# Designing a nanobody against Acb1

A glutamate on a β-strand, next to two valines, puts a negative charge beside a greasy patch on the anti-CBASS protein Acb1 from Risingsunvirus risingsun. The binder facing it is a 112-residue nanobody.

Target sequence: MGLGYIDVKLDSKQEDDLIRDLTTLGIKALPKGKYHCTVIYDKREELDKPLCDIDPEQVFEAHVVEVKPLGDALVFTMTSKDIYDEFRRLQEAGYQHSFPELLVHMSICYDFSAYDKLKVEQFMGRWIGRNIQFSRESLQPVKY

Starting nanobody: EVQLVESGGGLVQAGGSLRLSCVASGITNFSYVVAWYRQPPGNERDWVATIYRSLTFYADSVKGRFTVSRDNAKNTLYLQMNSLEPEDTATYYCWDVLLEIWGQGTLVTVSS

Computed backbone of the complex, before any changes:
Amino acid sequence: MGLGYIDVKLDSKQEDDLIRDLTTLGIKALPKGKYHCTVIYDKREELDKPLCDIDPEQVFEAHVVEVKPLGDALVFTMTSKDIYDEFRRLQEAGYQHSFPELLVHMSICYDFSAYDKLKVEQFMGRWIGRNIQFSRESLQPVKY
Amino acid sequence: EVQLVESGGGLVQAGGSLRLSCVASGITNFSYVVAWYRQPPGNERDWVATIYRSLTFYADSVKGRFTVSRDNAKNTLYLQMNSLEPEDTATYYCWDVLLEIWGQGTLVTVSS
């Protein structure tokens, strides 16, 4: 498998807040360190080295627009000039995103159909319209 | 050109009330997700309230004192602030979250 998966990680303090908010409402959070947003996903197996540098110290601002289903996950969808700019920079360096479009999103939890609608709405009220930050951009092998 | 312009700020005594307005121009309507933020002197911007479609959400520090609303016919957002405290002193901004547009800010000073 090739070296084509680039993501950014949720700010550690905001991750603590997110996990606390979910846990308080009885929603099973992901483990600490698992909250992240994909910047590009390039499934090409021939990628054996980085196509450009990345800066783990760079901060990416995003704003939470919705909480909605995506596959088996409940996700934040977000707007982010910073993440889209990085996506375009990575494409210019030669990465090819393996989906038609970049959807800027972050998985929050799985198996969400078991959760009370009122609890999900209470969770929405803590996060929709909020500014969140990502950093620690990293390049990883694509798996599966 | 899309612009958001806040107004209604000023000096008010603790326990008083103010109503802030945010008027949009250059667009037909605000998006379905809009928010108020505030920036106390020398501090970061803090979230205050959000209107998401028909729902309203508030920071714990303002719940029960502040009310956010919108008037689509006037293309205007409102923030009604009651029982003001010195800790509410800040520049208040409106924000269209989906369109990624900030207002210029309006200063609220709450004196004891």
């Amino acid at each position: 498998m090739g070296l084509g998966y680039i993501d950014v990680k949720l700010d550690s303090k905001q991750e603590d807040d997110l996990i606390r908010d979910l846990t308080t409402l009885g929603i099973k959070a992901l483990p600490k360190g698992k909250y992240h947003c994909t910047v590009i996903y390039d499934k090409r197996e021939e990628l054996d080295k980085p196509l450009c540098d990345i800066d783990p110290e760079q901060v990416f601002e995003a704003h939470v627009v919705e909480v909605k289903p995506l596959g088996d996950a409940l996700v934040f969808t977000m707007t982010s000039k910073d993440i889209y700019d990085e996506f375009r920079r990575l494409q210019e360096a030669g990465y090819q995103h393996s989906f038609p479009e970049l959807l800027v999103h972050m998985s929050i939890c799985y198996d969400f159909s078991a959760y009370d609608k009122l609890k999900v709405e209470q969770f929405m009220g803590r996060w929709i319209g909020r500014n969140i930050q990502f950093s620690r951009e990293s390049l990883q092998p694509v798996k599966y | 050109e899309v612009q958001l312009v806040e107004s209604g700020g000023g000096l008010v005594q603790a326990g008083g009330s103010l109503r802030l307005s945010c008027v949009a121009s250059g667009i037909t309507n605000f998006s379905y997700v809009v928010a108020w933020y505030r920036q106390p002197p020398g501090n970061e911007r803090d979230w205050v309230a959000t209107i998401y479609r028909s729902l309203t959400f508030y920071a714990d520090s303002v719940k029960g004192r502040f009310t956010v609303s919108r008037d689509n016919a006037k293309n205007t957002l409102y923030l009604q602030m009651n029982s003001l405290e010195p800790e509410d002193t800040a520049t208040y901004y409106c924000w269209d979250v989906l369109l990624e547009i900030w207002g210029q800010g309006t200063l609220v000073t709450v004196s004891s």

Every structure and binding outcome here comes from computer prediction, and none is measured. Residues are numbered sequentially along each chain, without an antibody numbering scheme.

The site includes the target's strand from His63 to Glu66, the stretch from Thr79 to Lys81, and a run from the helix bearing Met124 through Ile128 to Asn131. Each design makes one replacement in the parent sequence, meaning the best design so far.

## Val33Arg

Q: In what direction, if any, does Val33Arg move predicted binding?

A: Sharply downward. The binder's Val33, in CDR1, only grazes the target's Val65 and Ile128, and with arginine the complex cannot be modelled reliably. A long, charged side chain probably fits poorly beside these hydrophobic residues. The parent sequence stays.

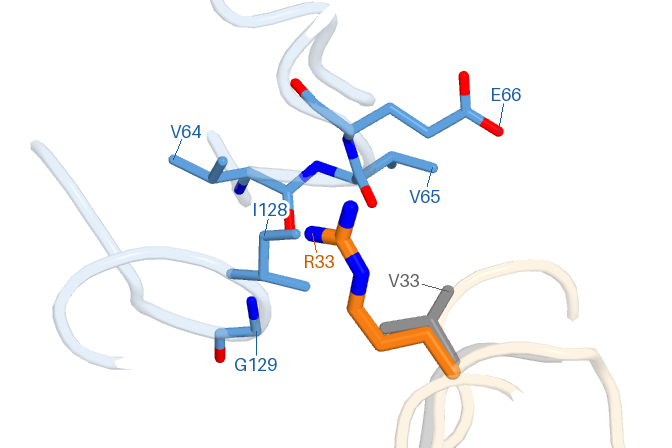
Val33Arg laid onto the parent's pose, with the old side chain gray, the new one orange, and target residues including Val65, Glu66 and Ile128 blue. Dashes in these pictures mark polar contacts in a single prediction; the text goes by what most predictions agree on, which may be fewer bonds.

## Tyr32Phe

Q: Is there any binding benefit from Tyr32Phe?

A: Yes, a predicted benefit. Tyr32 in CDR1 rests against the target's Val65 and Glu66 and hydrogen-bonds to the glutamate. Phenylalanine gives up that bond but keeps both packing contacts, which suggests that the ring is what matters. The binder's Tyr52 now hydrogen-bonds to Glu66, perhaps making up the loss. This design becomes the parent sequence.

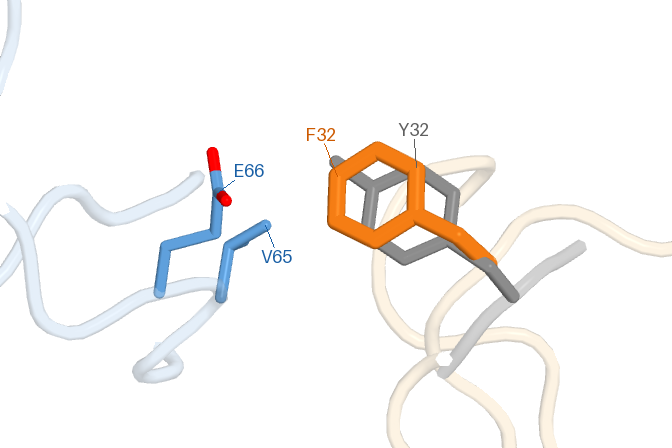
Tyr32Phe beside the target's Val65 and Glu66.

## Arg53Asn

Q: Judge the Arg53Asn variant: does predicted binding drop?

A: Yes, it drops. Arg53 in CDR2 forms a salt bridge with the target's Glu66, whereas the shorter, neutral asparagine finds no lasting partner. The binder's Phe57 also loses contact with the target's Met124, and its Leu98 with Val65. The charge pair may help seat the wider interface. Arginine stays.

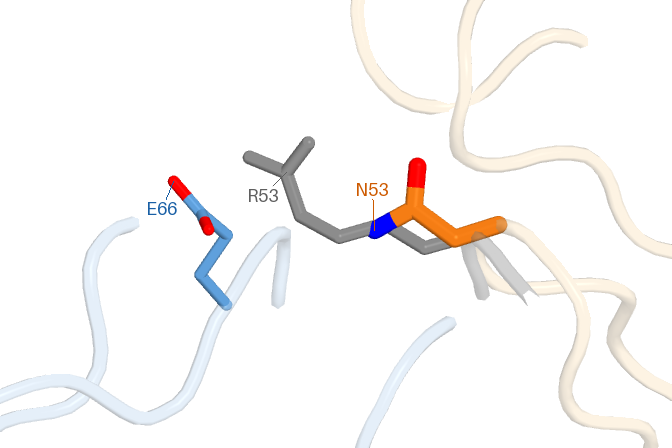
Arg53Asn with the target's Glu66.

## Arg53Met

Q: Which way, if any, does Arg53Met shift predicted binding?

A: Far downward. Methionine has much of arginine's length but cannot form the salt bridge to the target's Glu66, and no dependable pose emerges. Since both neutral replacements fare worse, the positive charge seems to be what counts. The parent sequence is unchanged.

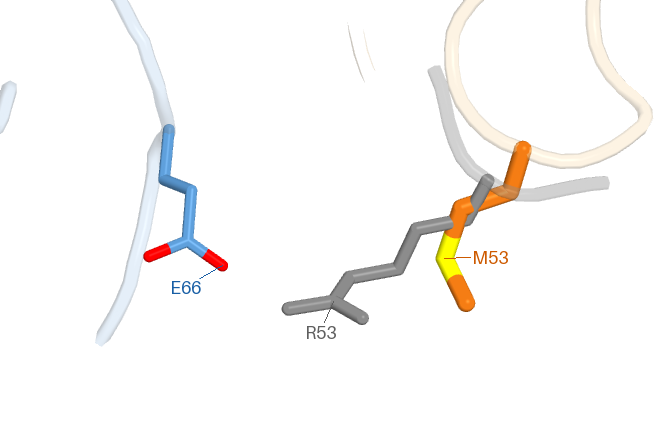
Arg53Met with the target's Glu66.

## Tyr52Thr

Q: Does Tyr52Thr bring any binding benefit?

A: None. It is predicted to be a large liability. Tyr52 in CDR2 lies against the target's Glu66 and Ile128 while hydrogen-bonding to the glutamate. With threonine, the binder's placement becomes uncertain. Threonine also carries a hydroxyl, but it is probably too short to span these two parts of the site. Tyrosine stays.

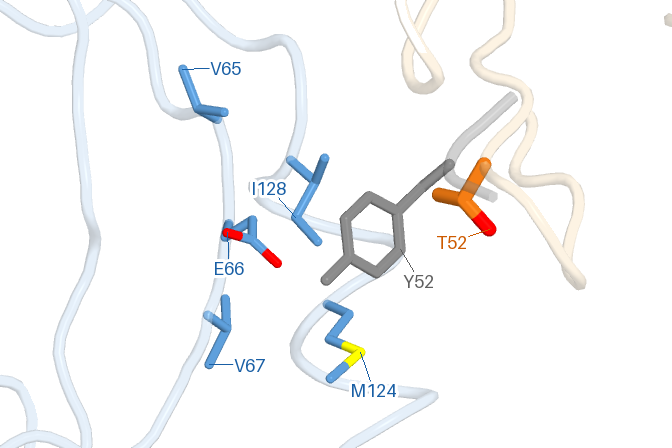
Tyr52Thr laid onto the parent's pose, near the target's Glu66, Met124 and Ile128.

## Leu55Arg

Q: Does modelled binding drop with Leu55Arg?

A: No, it holds about steady. Leu55 in CDR2 touches the target's Glu121, and arginine keeps that contact while adding a salt bridge. Meanwhile, the binder's Phe57 loses the target's Met124, and its Glu100 loses a hydrogen bond to Thr79. These changes may cancel, or the new bridge may be worth little. The replacement is not carried forward.

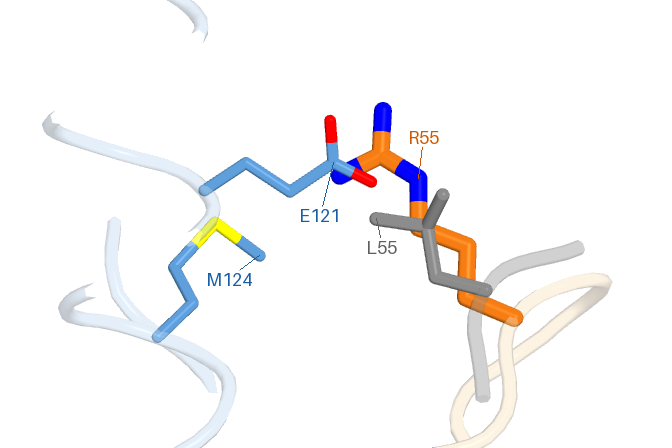
Leu55Arg with the target's Glu121 and Met124.

## Tyr52Lys

Q: In what direction, if any, does Tyr52Lys move expected binding?

A: Steeply downward. Lysine could in principle pair with the target's Glu66, yet the complex has no trustworthy arrangement. A flexible, charged chain is likely a poor substitute for a flat ring that also covers the target's Ile128. The parent sequence keeps Tyr52.

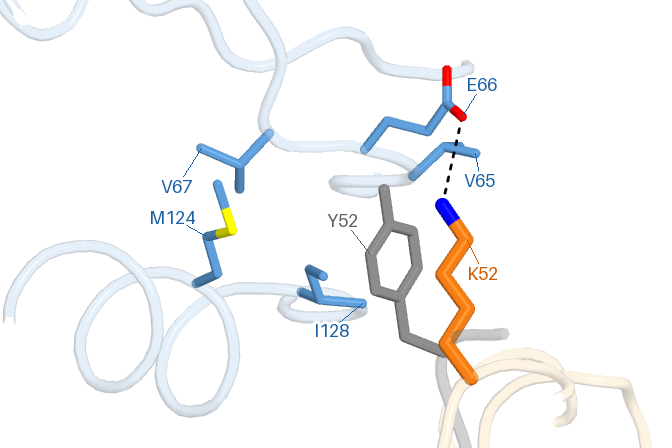
Tyr52Lys near the target's Glu66, Met124 and Ile128.

## Trp95Asn

Q: Is there any binding benefit from Trp95Asn?

A: None. It is a predicted liability. Trp95 in CDR3 leans on the target's His63, which asparagine scarcely reaches. The binder's Trp102 picks up contact with that histidine, but its Glu100 loses the hydrogen bond to the target's Thr79. A small polar group apparently cannot stand in for a broad ring. The replacement is set aside.

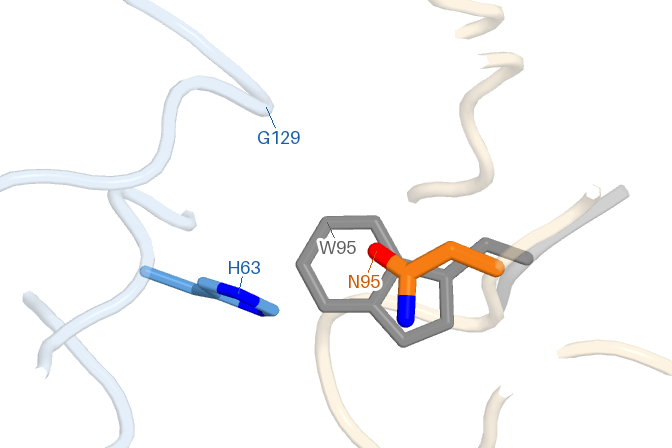
Trp95Asn with the target's His63 and Gly129.

## Glu100Lys

Q: Judge the Glu100Lys variant: does predicted binding drop?

A: Yes, heavily. Glu100 in CDR3 sits against the target's Thr79 and hydrogen-bonds to it. With lysine, no reliable pose is found. The replacement turns a hydrogen-bond acceptor into a donor and brings positive charge near the target's Lys81, and either change could hurt. Glutamate stays.

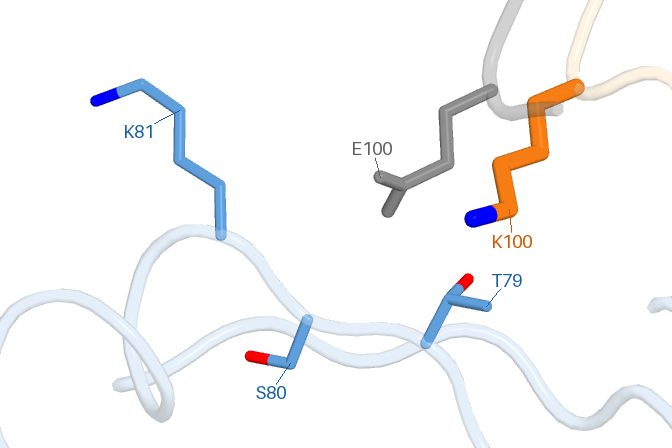
Glu100Lys with the target's Thr79, Ser80 and Lys81.

## Glu100His

Q: Which way, if any, does Glu100His shift computed binding?

A: Far downward. The binder again lacks a dependable position on the target. Histidine can form hydrogen bonds, but its mostly neutral ring probably cannot reproduce the reach and charge that glutamate offers at the target's Thr79. The parent sequence is unchanged.

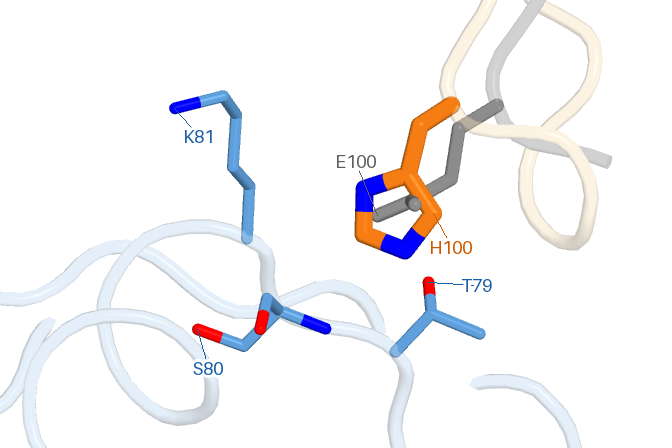
Glu100His with the target's Thr79, Ser80 and Lys81.

## Thr50Pro

Q: Does Thr50Pro bring any binding benefit?

A: No, it is predicted to weaken binding. Thr50 in CDR2 touches the target's Ile128 and hydrogen-bonds to its backbone. Proline keeps the touch but has no donor for the bond. The binder's Trp47 and Asp60 gain a packing contact and a salt bridge, respectively, with the target's Arg126, while its Leu98 loses Val65. The gains apparently do not cover the losses, and threonine stays.

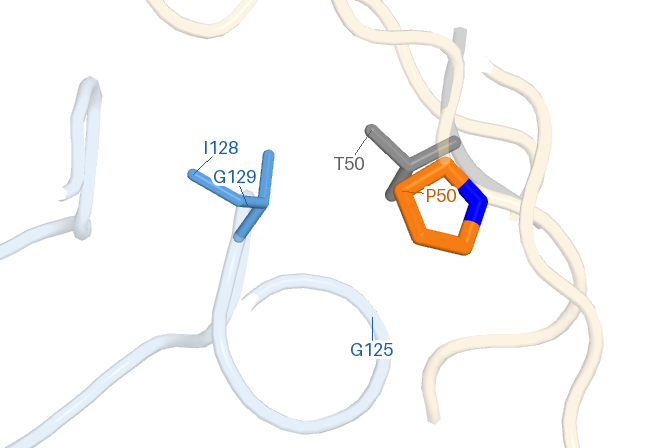
Thr50Pro with the target's Gly125, Ile128 and Gly129.

## Leu55Ser

Q: Does modelled binding drop with Leu55Ser?

A: No, it holds about steady. Serine gives up leucine's contact with the target's Glu121, and the binder's Phe57 loses the target's Met124. With arginine and serine both making little difference, position 55 appears to contribute little. The parent sequence keeps leucine.

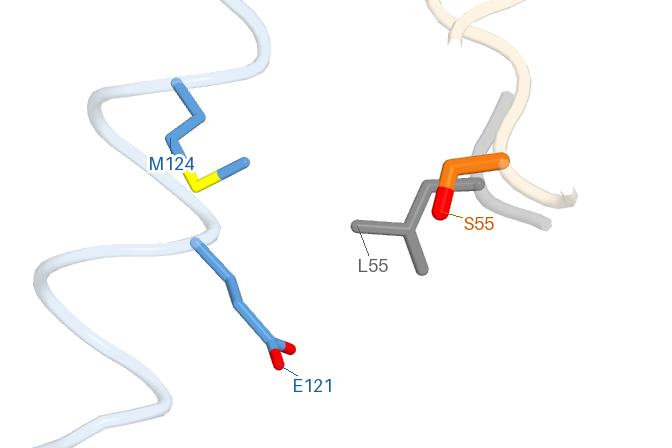
Leu55Ser with the target's Glu121 and Met124.

## Tyr52Leu

Q: In what direction, if any, does Tyr52Leu move predicted binding?

A: Sharply downward. Leucine could suit the target's Ile128 but cannot hydrogen-bond to Glu66, and the pose is unresolved. Small polar, charged and aliphatic replacements all fare badly here, suggesting a need for tyrosine's ring, perhaps together with its hydroxyl. Tyrosine stays.

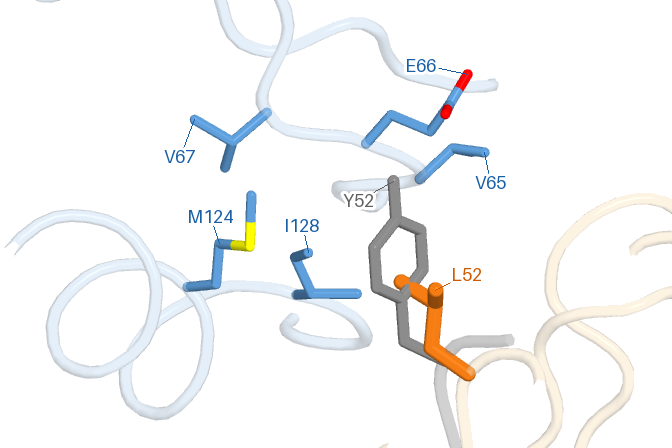
Tyr52Leu laid onto the parent's pose, near the target's Glu66, Met124 and Ile128.

## Glu100Ala

Q: Is there any binding benefit from Glu100Ala?

A: None. The predicted cost is large. Alanine loses both the packing and the hydrogen bond at the target's Thr79 and makes no stable contact of its own. Because it adds neither bulk nor positive charge, the result suggests that losing glutamate is harmful in itself. Glu100 remains.

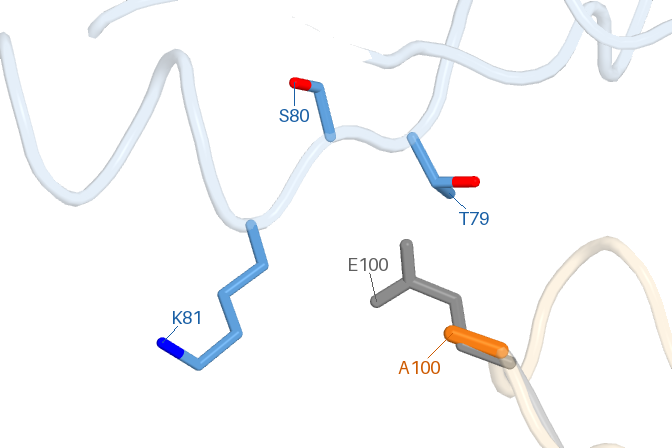
Glu100Ala with the target's Thr79, Ser80 and Lys81.

## Leu98Asn

Q: Judge the Leu98Asn variant: does expected binding drop?

A: Yes, steeply. Leu98 in CDR3 makes a hydrophobic contact with the target's Val65, and with asparagine the complex cannot be placed with confidence. A polar amide may be costly beside valine, or it may alter the loop's shape. Leucine stays.

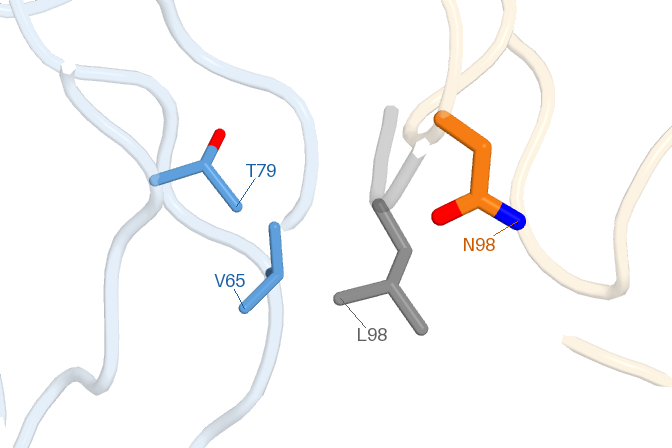
Leu98Asn with the target's Val65 and Thr79.

## Phe57Tyr

Q: Which way, if any, does Phe57Tyr shift predicted binding?

A: Upward. Phe57 in CDR2 lies against the target's Met124 and Gly125, while tyrosine covers Gly125 and Ile128. Elsewhere, the binder's Leu55, Val97 and Leu98 lose contact with the target's Glu121, Gly129 and Val65, respectively. The shifted ring may sit more comfortably, but the contacts do not clearly explain the gain. This design becomes the parent sequence.

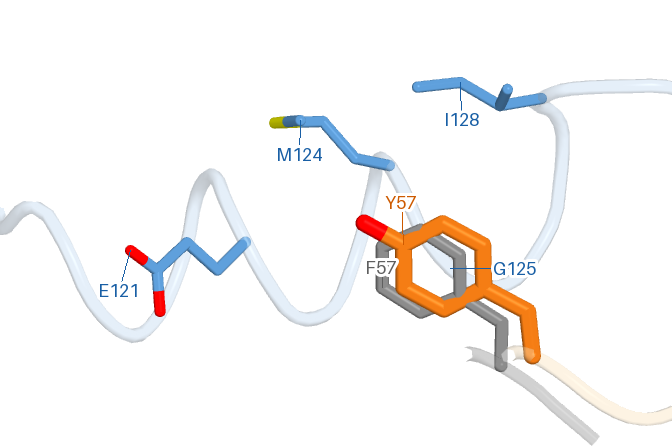
Phe57Tyr with the target's Glu121, Met124, Gly125 and Ile128.

## Trp95Phe

Q: Does Trp95Phe bring any binding benefit?

A: Yes, a predicted benefit. Phenylalanine keeps tryptophan's contact with the target's His63, and the binder's Glu100 gains packing and a backbone hydrogen bond at the target's Ser80. Unlike asparagine, phenylalanine preserves an aromatic face, and being smaller than tryptophan it may let CDR3 settle closer. The replacement joins the parent sequence.

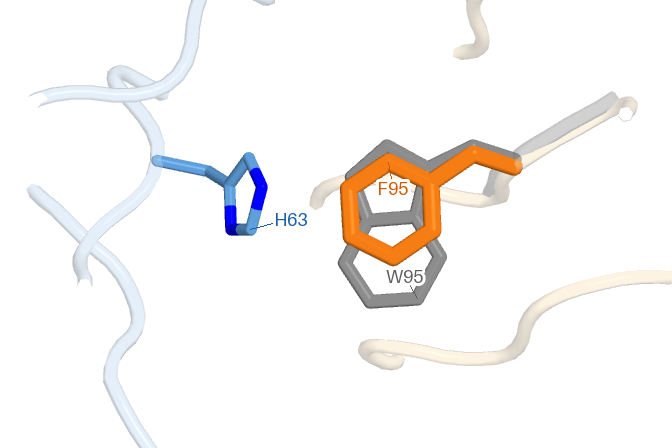
Trp95Phe with the target's His63.

## Thr50Leu

Q: Does modelled binding drop with Thr50Leu?

A: Yes, it drops a long way. Leucine still touches the target's Ile128 but loses threonine's hydrogen bond to that backbone and its contact with Gly129. The binder's Tyr37 loses its packing and backbone hydrogen bond at the target's Asn131. Its Tyr57 leaves Ile128 and hydrogen-bonds to the backbone of Glu121.

Proline and leucine both remove the hydroxyl, which points to the value of threonine's bond, and leucine's bulk may also displace its neighbours. Threonine stays.

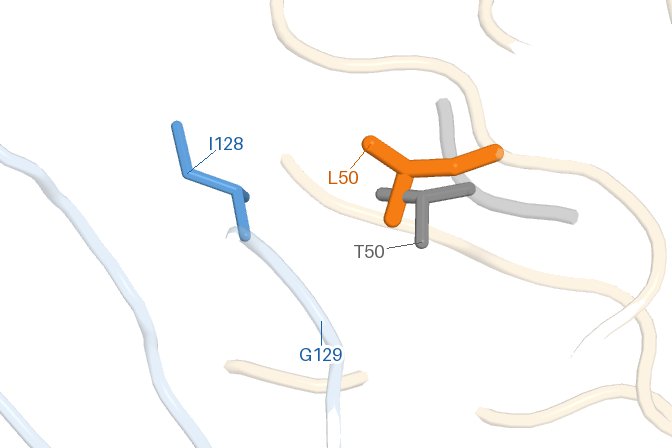
Thr50Leu with the target's Ile128 and Gly129.

## The resulting nanobody

The best design carries Tyr32Phe, Phe57Tyr and Trp95Phe, each an exchange of one aromatic residue for another. It is predicted to bind far better than the starting nanobody, and its interface is modelled with confidence.

Final sequence: EVQLVESGGGLVQAGGSLRLSCVASGITNFSFVVAWYRQPPGNERDWVATIYRSLTYYADSVKGRFTVSRDNAKNTLYLQMNSLEPEDTATYYCFDVLLEIWGQGTLVTVSS

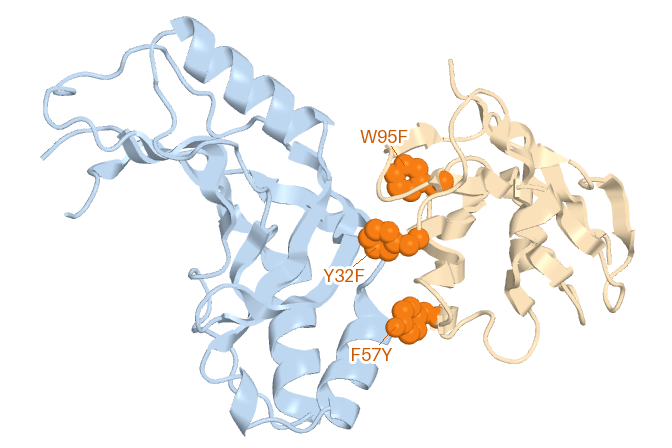
The whole final complex, with the target pale blue, the binder pale orange, and side chains that differ from the start as orange spheres.

## What this target wants from a binder

The predictions favor surrounding the target's Glu66 with a positive charge from Arg53, a ring and hydroxyl from Tyr52, and the plain ring of Phe32, which also covers Val65.

Along the target's Gly125 to Gly129, they favor tyrosine at binder position 57 and a small hydrogen-bond donor, threonine, at 50. The framework's Tyr37 bonds to the backbone of the target's Gly129 and Asn131, and Trp47 rests against Arg130, though neither binder residue is tested by replacement.

In CDR3, they favor phenylalanine at 95 against the target's His63, and glutamate at 100, which in the final model hydrogen-bonds to the backbone of the target's Ser80 and Lys81. Val97, also untested, touches the target's His63, Val65 and Gly129. Leucine is preferred to asparagine at 98, although it makes no steady target contact in the final model.

Binder position 55 appears tolerant. The predictions argue against arginine at 33, nonpolar replacements at 50, nonaromatic residues at 52, a small polar residue at 95, and removing the charge of either Arg53 or Glu100.